A lone cysteine, the only one in its chain, sits on a helix in the middle of this binding site, with nonpolar side chains to one side and polar and charged ones to the other. The target is a four helix bundle protein from Paracoccaceae, possibly a single domain of it, and the binder is a nanobody of 112 residues.

Target sequence: MLDLKSQLSQLKRPKLLVRAASLGQKDYRRKVHLNRVLGGNVPAKASAILIQLCDLENHQNSLRKTRDAAYSAARHVEILIALIAESQRFANHSG

Starting binder: EVQLVESGGGLVQAGGSLRLSCVASGIILGDGLNAWYRQPPGNERDWVATIVRDRTFYADSVKGRFTVSRDNAKNTLYLQMNSLEPEDTATYYCWDLKNEIWGQGTLVTVSS

Predicted structure:
């Protein structure tokens, strides 16, 4: 049985990445998490945050699909945690 | 010209199923971020589901019951809703991140 780290790096198991991100929701601390993921330049507008998270996710997903040595499953999960949390926050703050 | 139009809402008994459609005009959904949100009567809008590229995400309240999908040939986003509960009663909106547009909504009423 593949361990979690191996499964996350296999690139054929996106369901596992999503499950890990869902489990991480309860530890989400917005300011700290967004600063870490977005590099300290957190936009004020909610849609801009989502656009940046989507771009970061796309980059990690491309590294995953090509089996690039730069791929980080941990970073990919952190981006997905933020994406899920900000999607829920967006419902109440955009409109 | 540019719009998202939801359809497929209606009255259904608890335990039933509905499939919502969201047809995009004037924009291409592609593999971007699209989402379903819902607003229960008298309540705030809640996130339901998101699709981006090959990944889908669901609110805890709908996991295992709802499935979001996208058909790029038809430029249409779907929400398959199974095992509906009265708490799922809401107006459902589709949303496109890239263009920052919402649909007008489709009402789903789940009777007990």
């Amino acid at each position: 049985m593949l361990d979690l780290k191996s499964q996350l790096s296999q690139l054929k198991r996106p369901k596992l990445l999503v499950r890990a991100a869902s489990l991480g929701q309860k530890d989400y601390r917005r300011k700290v998490h967004l600063n870490r993921v977005l590099g300290g330049n957190v936009p004020a507008k909610a849609s801009a945050i989502l656009i940046q998270l989507c771009d970061l996710e796309n980059h990690q997903n491309s590294l995953r699909k090509t089996r690039d040595a730069a791929y980080s499953a941990a970073r990919h999960v952190e981006i997905l945690i933020a994406l899920i949390a900000e999607s829920q926050r967006f419902a109440n703050h955009s409109g | 010209e540019v719009q998202l139009v939801e359809s497929g809402g209606g009255l259904v008994q608890a335990g039933g199923s509905l499939r919502l459609s969201c047809v995009a005009s004037g924009i291409i959904l592609g593999d971007g971020l699209n989402a379903w949100y819902r607003q229960p009567p008298g309540n705030e809008r809640d996130w339901v589901a998101t699709i981006v590229r090959d990944r889908t995400f669901y609110a805890d309240s709908v996991k295992g019951r709802f499935t979001v999908s996208r058909d790029n040939a038809k430029n249409t986003l779907y929400l398959q809703m199974n095992s509906l509960e009265p708490e799922d009663t809401a107006t459902y909106y589709c949303w496109d991140l890239k263009n920052e547009i919402w649909g007008q909504g489709t009402l789903v009423t789940v009777s007990s």

Every structure and every effect on binding described here is a computational prediction, not a measurement. Residues are numbered sequentially along each chain, without an antibody numbering scheme.

At the start, the binder's CDR2 meets the target around Cys54 and Glu57, its CDR3 covers target Ser47, Leu50 and Ile51, and its framework aromatics lie along the helix carrying target Ile84 to Ala91. Each mutant is made from, and compared with, the best design so far, called the incumbent.

## Mutant 1: R53N

For R53N, the model expects binding to hold. Binder Arg53, in CDR2, forms a salt bridge with target Glu57 and hydrogen bonds to Asn58 and the backbone of Cys54. The shorter, neutral asparagine only grazes Asn58. Those polar links apparently bring little net benefit, perhaps because water competes for them. The starting design remains the incumbent.

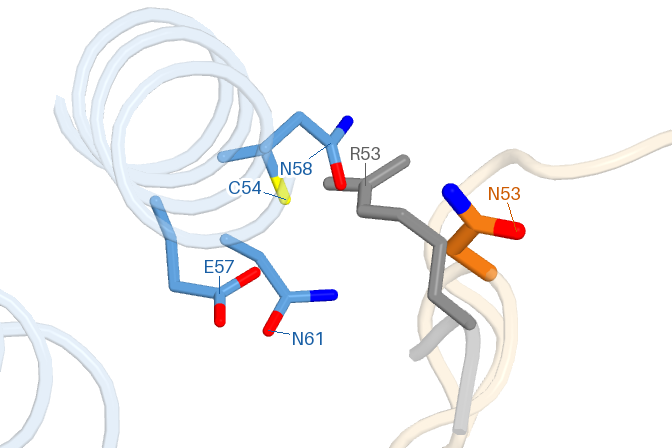
R53N, with the old side chain in gray, the new one in orange, and target Cys54, Glu57, Asn58 and Asn61 in blue. Each close-up shows one of several predicted models, with close polar atoms joined by dashes; the text goes by what most predictions agree on, which may be fewer bonds.

## Mutant 2: R53F

It would seem that R53F leaves affinity about where it was. The phenyl ring gives up the arginine's polar links and rests against target Lys65 instead. In this pose, position 53 tolerates very different chemistries, and the incumbent stands.

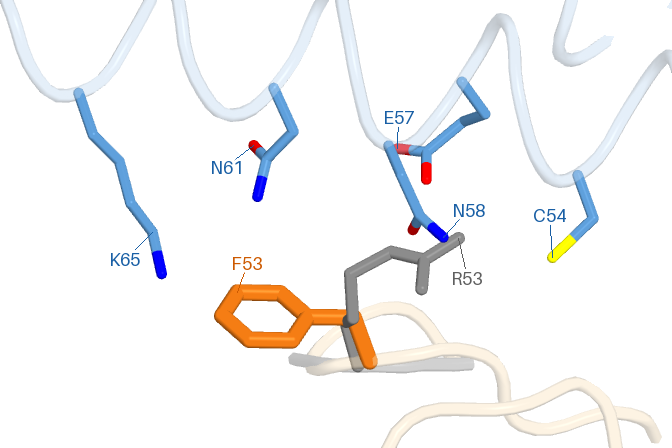
R53F beside target Cys54, Glu57, Asn58, Asn61 and Lys65.

## Mutant 3: V52H+D54E

What V52H+D54E produces is tighter predicted binding. In CDR2, Val52 hardly reaches target Cys54, whereas histidine lies against Ile51, Cys54 and Asp55. Binder position 54 stays peripheral, exchanging a light touch on target Asn61 and Lys65 for one on Asn58 and Asn61. Elsewhere, binder Leu33 gains target Ile51, while binder Arg53 and Arg55 lose hydrogen bonds.

The larger ring may fill space that valine leaves empty, but neither mutation is tested alone. Both are carried forward in the new incumbent.

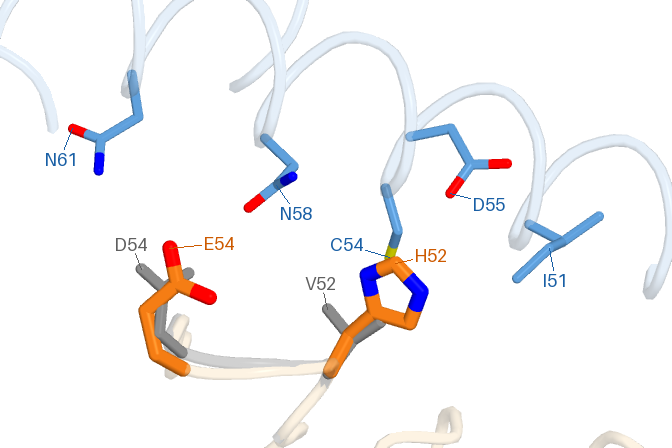
V52H+D54E near target Ile51, Cys54, Asp55, Asn58 and Asn61, with the old binder laid onto the new pose.

## Mutant 4: H52R

With H52R introduced, predicted affinity falls steeply. The histidine's packing on target Ile51, Cys54 and Asp55 gives way to a complex that cannot be modelled with confidence. A long, charged arginine may fit poorly where a compact ring sits, though no reliable structure confirms this. His52 stays.

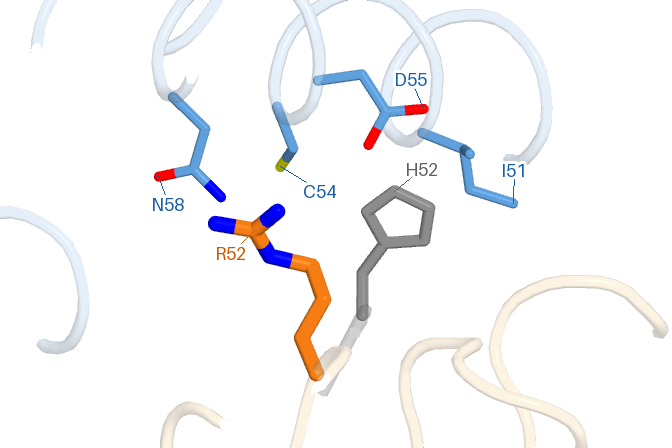
H52R with target Ile51, Cys54, Asp55 and Asn58.

## Mutant 5: L33G

For L33G, the model expects binding to fall sharply. Binder Leu33, in CDR1, nestles against target Leu50, Ile51 and Cys54, and the glycine mutant has no dependable placement on the target. Removing the side chain probably leaves a hydrophobic gap and may loosen the loop. Leu33 is retained.

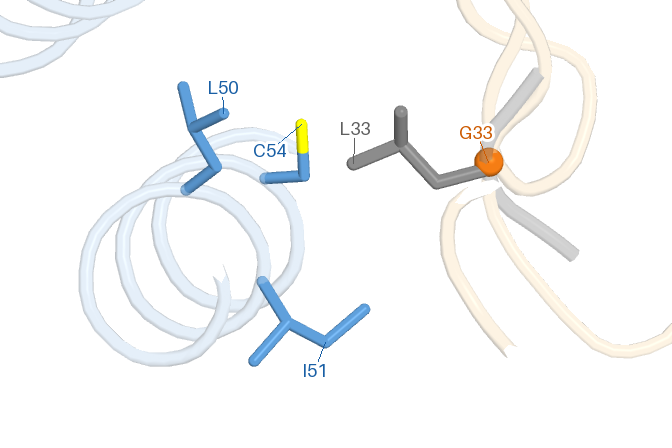
L33G by target Leu50, Ile51 and Cys54, with the mutant laid onto the earlier design's pose.

## Mutant 6: L33I+A59K

It would seem that L33I+A59K leaves affinity far lower. Isoleucine keeps target Cys54 but loses Leu50 and Ile51. In CDR2, lysine replaces an alanine with no lasting contact and merely brushes target Gln10. Binder Trp47 also loses a backbone hydrogen bond to target Gln88.

Isoleucine branches closer to the backbone than leucine and may fit less well, but the lysine could equally be responsible. Neither mutation is kept.

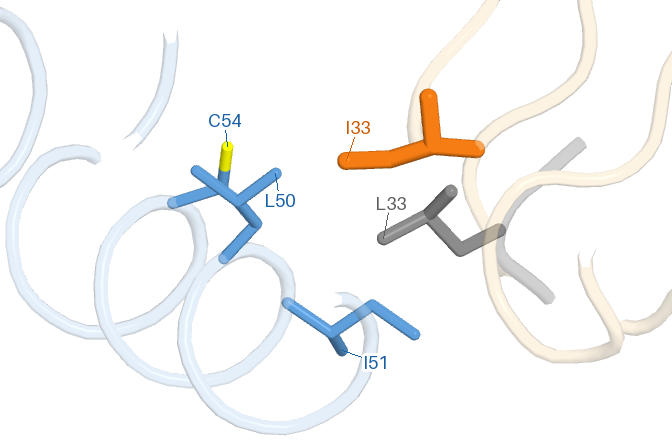
L33I with target Leu50, Ile51 and Cys54.

## Mutant 7: R53N

What R53N produces, on the incumbent carrying His52 and Glu54, is tighter modelled binding. Here binder Arg53 only skims target Asp55 and Asn58, while asparagine hydrogen bonds to Glu57 and Asn58. The pose shifts: binder His52 leaves target Asp55 to pack against and hydrogen bond with Glu57, and binder Leu33 trades target Ile51 for Leu83.

The short amide seems to suit this arrangement of the loop. A mutation that is neutral in one background can thus help in another, and this mutant becomes the incumbent.

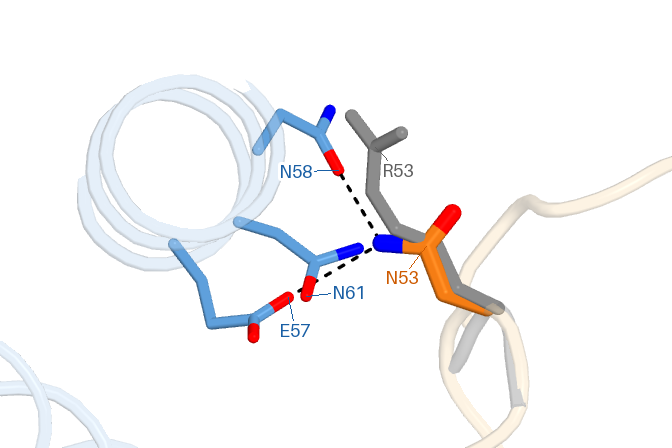
R53N with target Glu57, Asn58 and Asn61, the old binder laid onto the new pose.

## Mutant 8: E54R+L97F

With E54R+L97F introduced, computed affinity drops a long way. Binder Glu54 lightly touches target Lys65, and arginine finds no stable partner. In CDR3, Leu97 covers target Ser47, Leu50 and Ile51; phenylalanine keeps Leu50 but turns toward Phe90. Binder His52 also loses its hold on target Glu57.

A positive charge near Lys65 and an ill-fitting ring are both plausible causes, and the pair cannot separate them. The incumbent is unchanged.

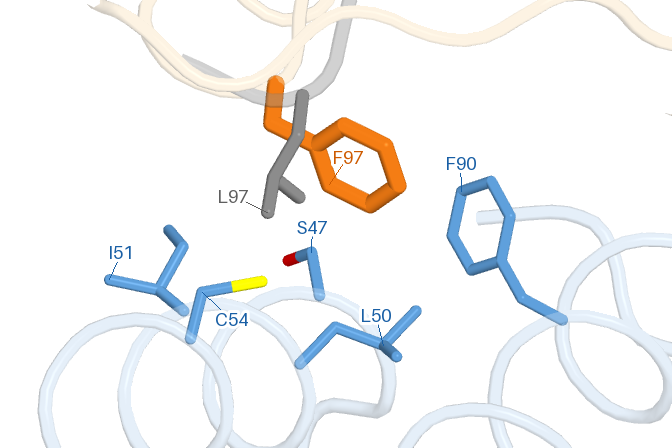
L97F among target Ser47, Leu50, Ile51, Cys54 and Phe90.

## Mutant 9: W95V

For W95V, the model expects binding to fall. Binder Trp95, in CDR3, spans target Leu50 and Phe90, whereas valine scarcely reaches Phe90. The binder shifts, and its His52 loses the hydrogen bond to target Glu57. A broad side chain against Phe90 probably helps to set the pose, so Trp95 stays.

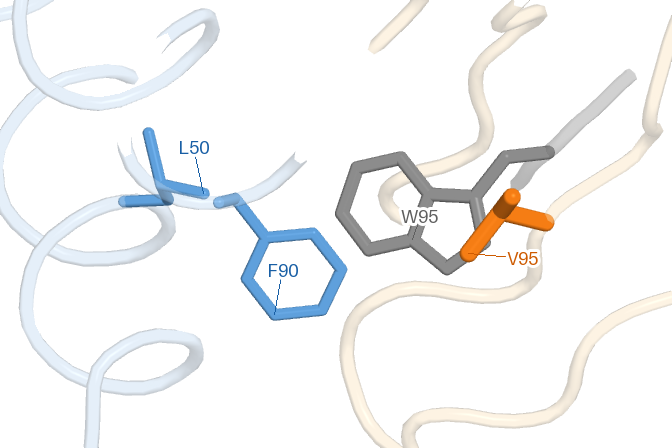
W95V facing target Leu50 and Phe90.

## Mutant 10: L33F

It would seem that L33F leaves affinity essentially unchanged. Phenylalanine preserves the leucine's contacts with target Cys54 and Leu83 and adds Leu50. There appears to be room for a larger hydrophobic group, though no clear reward for it. The incumbent keeps leucine.

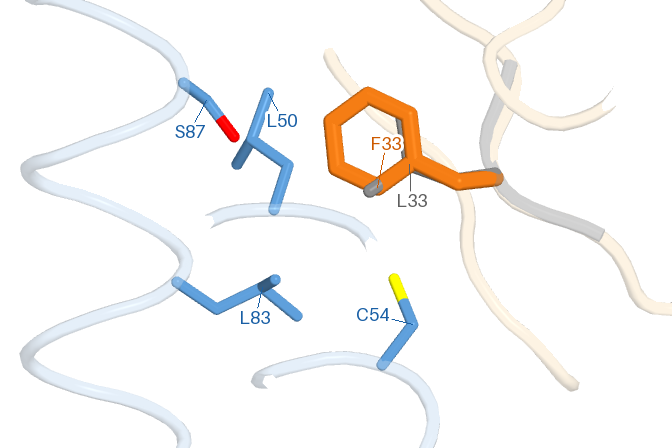
L33F with target Leu50, Cys54, Leu83 and Ser87.

## Mutant 11: L33Q

What L33Q produces is much weaker predicted binding. Where leucine rests on target Cys54 and Leu83, glutamine yields no trustworthy model of the complex. The two are similar in size, so the likely problem is a polar amide in nonpolar surroundings. Together with the glycine and phenylalanine mutants, this suggests a need for hydrophobic bulk. Leu33 remains.

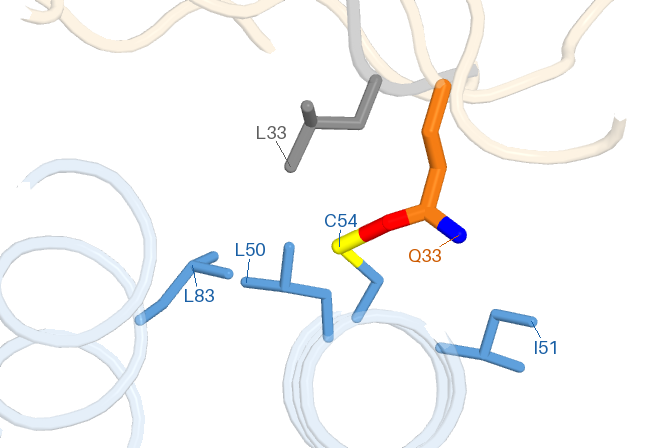
L33Q with target Leu50, Ile51, Cys54 and Leu83.

## Mutant 12: R55Y

With R55Y introduced, predicted affinity rises. Binder Arg55, in CDR2, touches target Val18 and Leu80, hydrogen bonds to Asn61 and forms a salt bridge with Glu57, but it also sits near the positive Arg64. Tyrosine settles among target Pro14, Leu17, Val18, Glu57, Asn61, His76 and Leu80, and hydrogen bonds to Asn61 and Arg64.

The ring probably fills this partly nonpolar pocket better while relieving charge repulsion. Nearby, binder Glu54 gains target Pro14; farther off, binder Thr50 and Arg45 gain hydrogen bonds to target Ser87 and the Ala91 backbone, respectively. Tyr55 joins the incumbent.

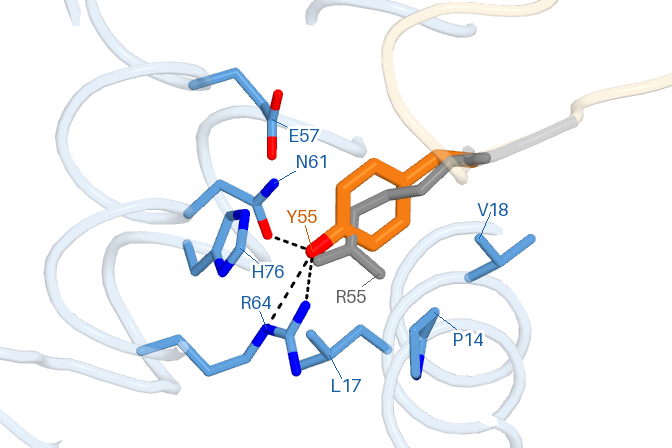
R55Y surrounded by target Pro14, Leu17, Val18, Glu57, Asn61, Arg64 and His76.

## Mutant 13: W95F

For W95F, the model expects binding to hold. Phenylalanine loses target Leu50 but still packs against Phe90. Since valine gives up most of the Phe90 contact as well and fares worse, that aromatic pairing looks like the important part. The incumbent retains Trp95.

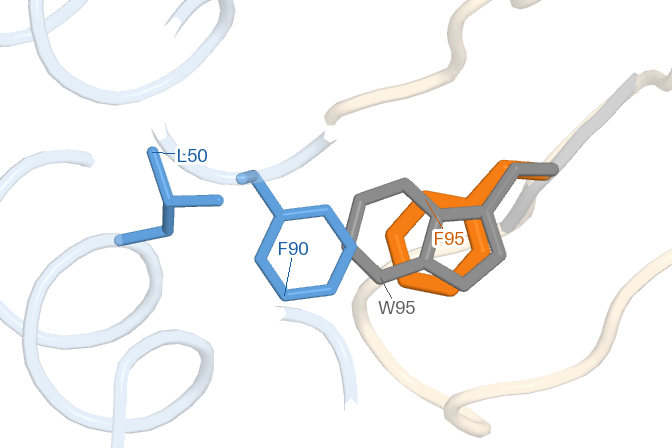
W95F facing target Leu50 and Phe90.

## Mutant 14: E54H

It would seem that E54H leaves affinity lower. In the incumbent, binder Glu54 now rests on target Pro14, hydrogen bonds to Asn61 and forms salt bridges with Arg64 and Lys65. Histidine keeps only Pro14, and binder Tyr55 loses its bond to Arg64. This basic patch appears to prefer a negative partner, and Glu54 stays.

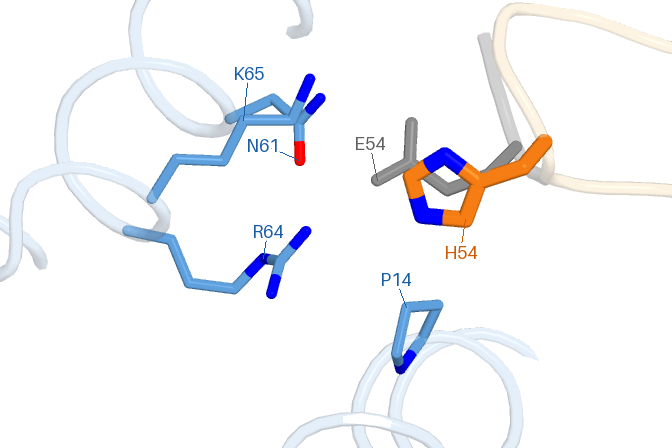
E54H with target Pro14, Asn61, Arg64 and Lys65.

## Mutant 15: T56H+L97Y

What T56H+L97Y produces is far weaker computed binding. At CDR2 position 56, threonine and histidine alike just graze target Val18. Tyr97 abandons target Ser47 and Ile51 and lies against Leu50 and Phe90, while binder Trp95 loses Leu50.

This echoes Phe97 and hints that a ring here intrudes on the tryptophan's space. Both aromatics arrive with a second mutation, however, so the case is unproven. Neither change is adopted.

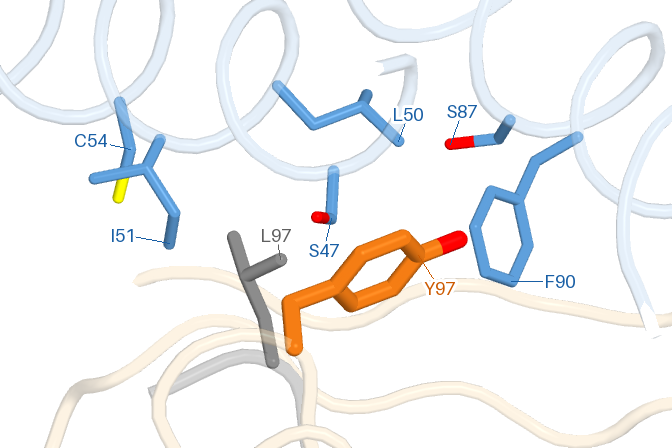
L97Y among target Ser47, Leu50, Ile51, Cys54, Ser87 and Phe90.

## Mutant 16: E54Y

With E54Y introduced, modelled affinity falls. Tyrosine keeps target Pro14 and hydrogen bonds to Asn61 and Arg64, but it cannot replace the glutamate's salt bridges. Neighboring binder Tyr55 gains a bond to target Glu57 yet loses Leu17 and its bond to Arg64. As with histidine, the missing charge or a crowded neighbor may explain the loss. Glu54 is kept.

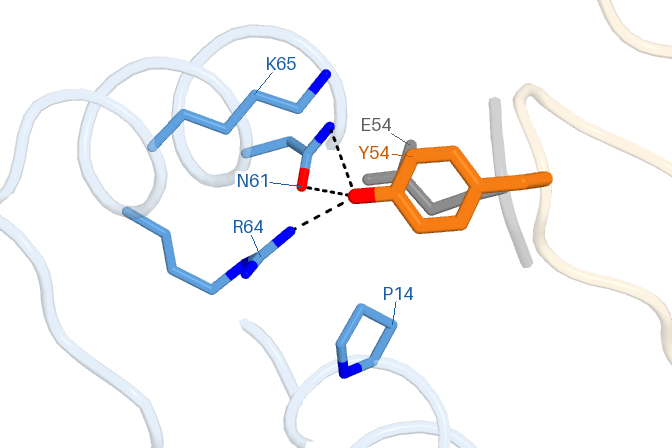
E54Y with target Pro14, Asn61, Arg64 and Lys65.

## Mutant 17: T50Q

For T50Q, the model expects binding to fall. At this CDR2 position, both side chains hydrogen bond to target Ser87. The losses lie elsewhere: binder Arg45 releases the target's Ala91 backbone, and Tyr55 loses target Leu80. The longer glutamine may nudge the surfaces apart, so preserving a hydrogen bond need not preserve the fit. Thr50 remains.

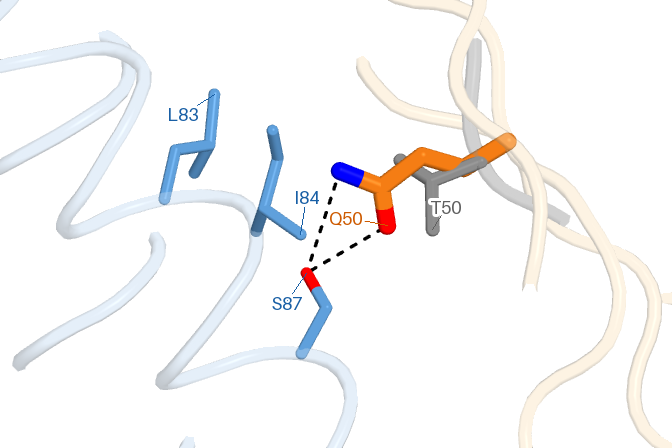
T50Q near target Leu83, Ile84 and Ser87.

## Mutant 18: I28T

It would seem that I28T leaves affinity much as it was. Neither side chain at this CDR1 position makes sustained contact with the target, which is consistent with the lack of effect. The incumbent stands.

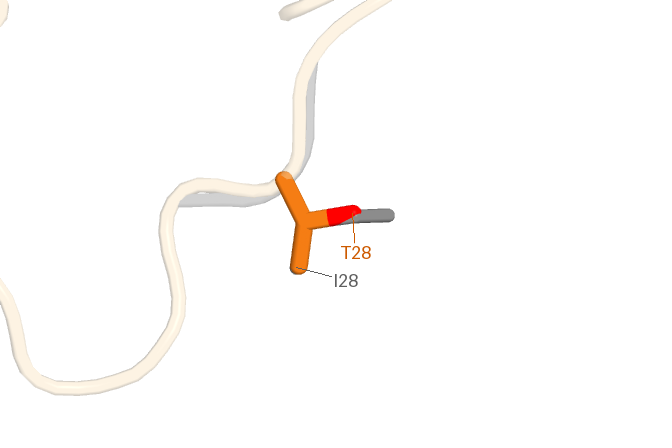
I28T, with no target residue close enough to be drawn.

## The resulting design

The best design overall is mutant 12, carrying V52H+R53N+D54E+R55Y, all in CDR2. It is predicted to bind far better than the start, and its interface is modelled with confidence.

Final binder: EVQLVESGGGLVQAGGSLRLSCVASGIILGDGLNAWYRQPPGNERDWVATIHNEYTFYADSVKGRFTVSRDNAKNTLYLQMNSLEPEDTATYYCWDLKNEIWGQGTLVTVSS

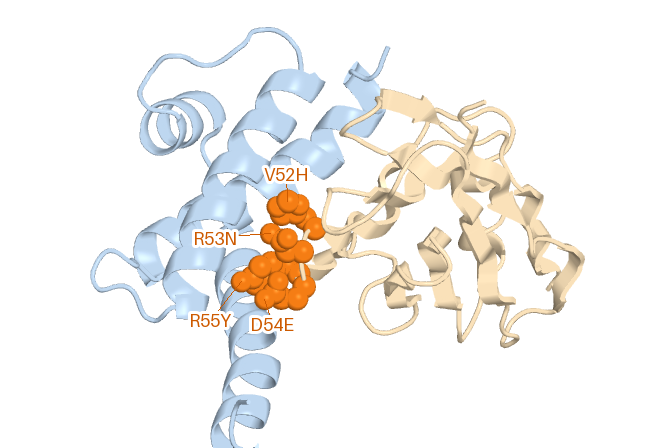
The whole final complex, with the target in pale blue, the binder in pale orange and side chains that differ from the start as orange spheres.

## What this target wants

The predictions favor a CDR2 matched closely to the target's polar face: compact His52 and Asn53 hydrogen bonding to target Glu57 and Asn58, acidic Glu54 opposite target Arg64 and Lys65, and Tyr55 filling the pocket by target Pro14, Val18 and Leu80. Small, polar Thr50 suits target Ser87.

On the nonpolar side, they favor leucine or phenylalanine at binder position 33, against target Cys54, and tryptophan or phenylalanine at 95, against target Phe90. Leucine is the safest choice at 97, over target Ser47, Leu50 and Ile51. Binder Tyr37, Arg45, Trp47, Phe57, Glu100 and Trp102 complete the modelled interface, but their preferences are untested.

The predictions argue against glycine or glutamine at binder position 33, glutamine at 50, arginine at 52, neutral rings at 54, valine at 95 and, less certainly, aromatics at 97. They also favor revisiting a position once its neighbors change, since the value of Asn53 depends on the loop around it.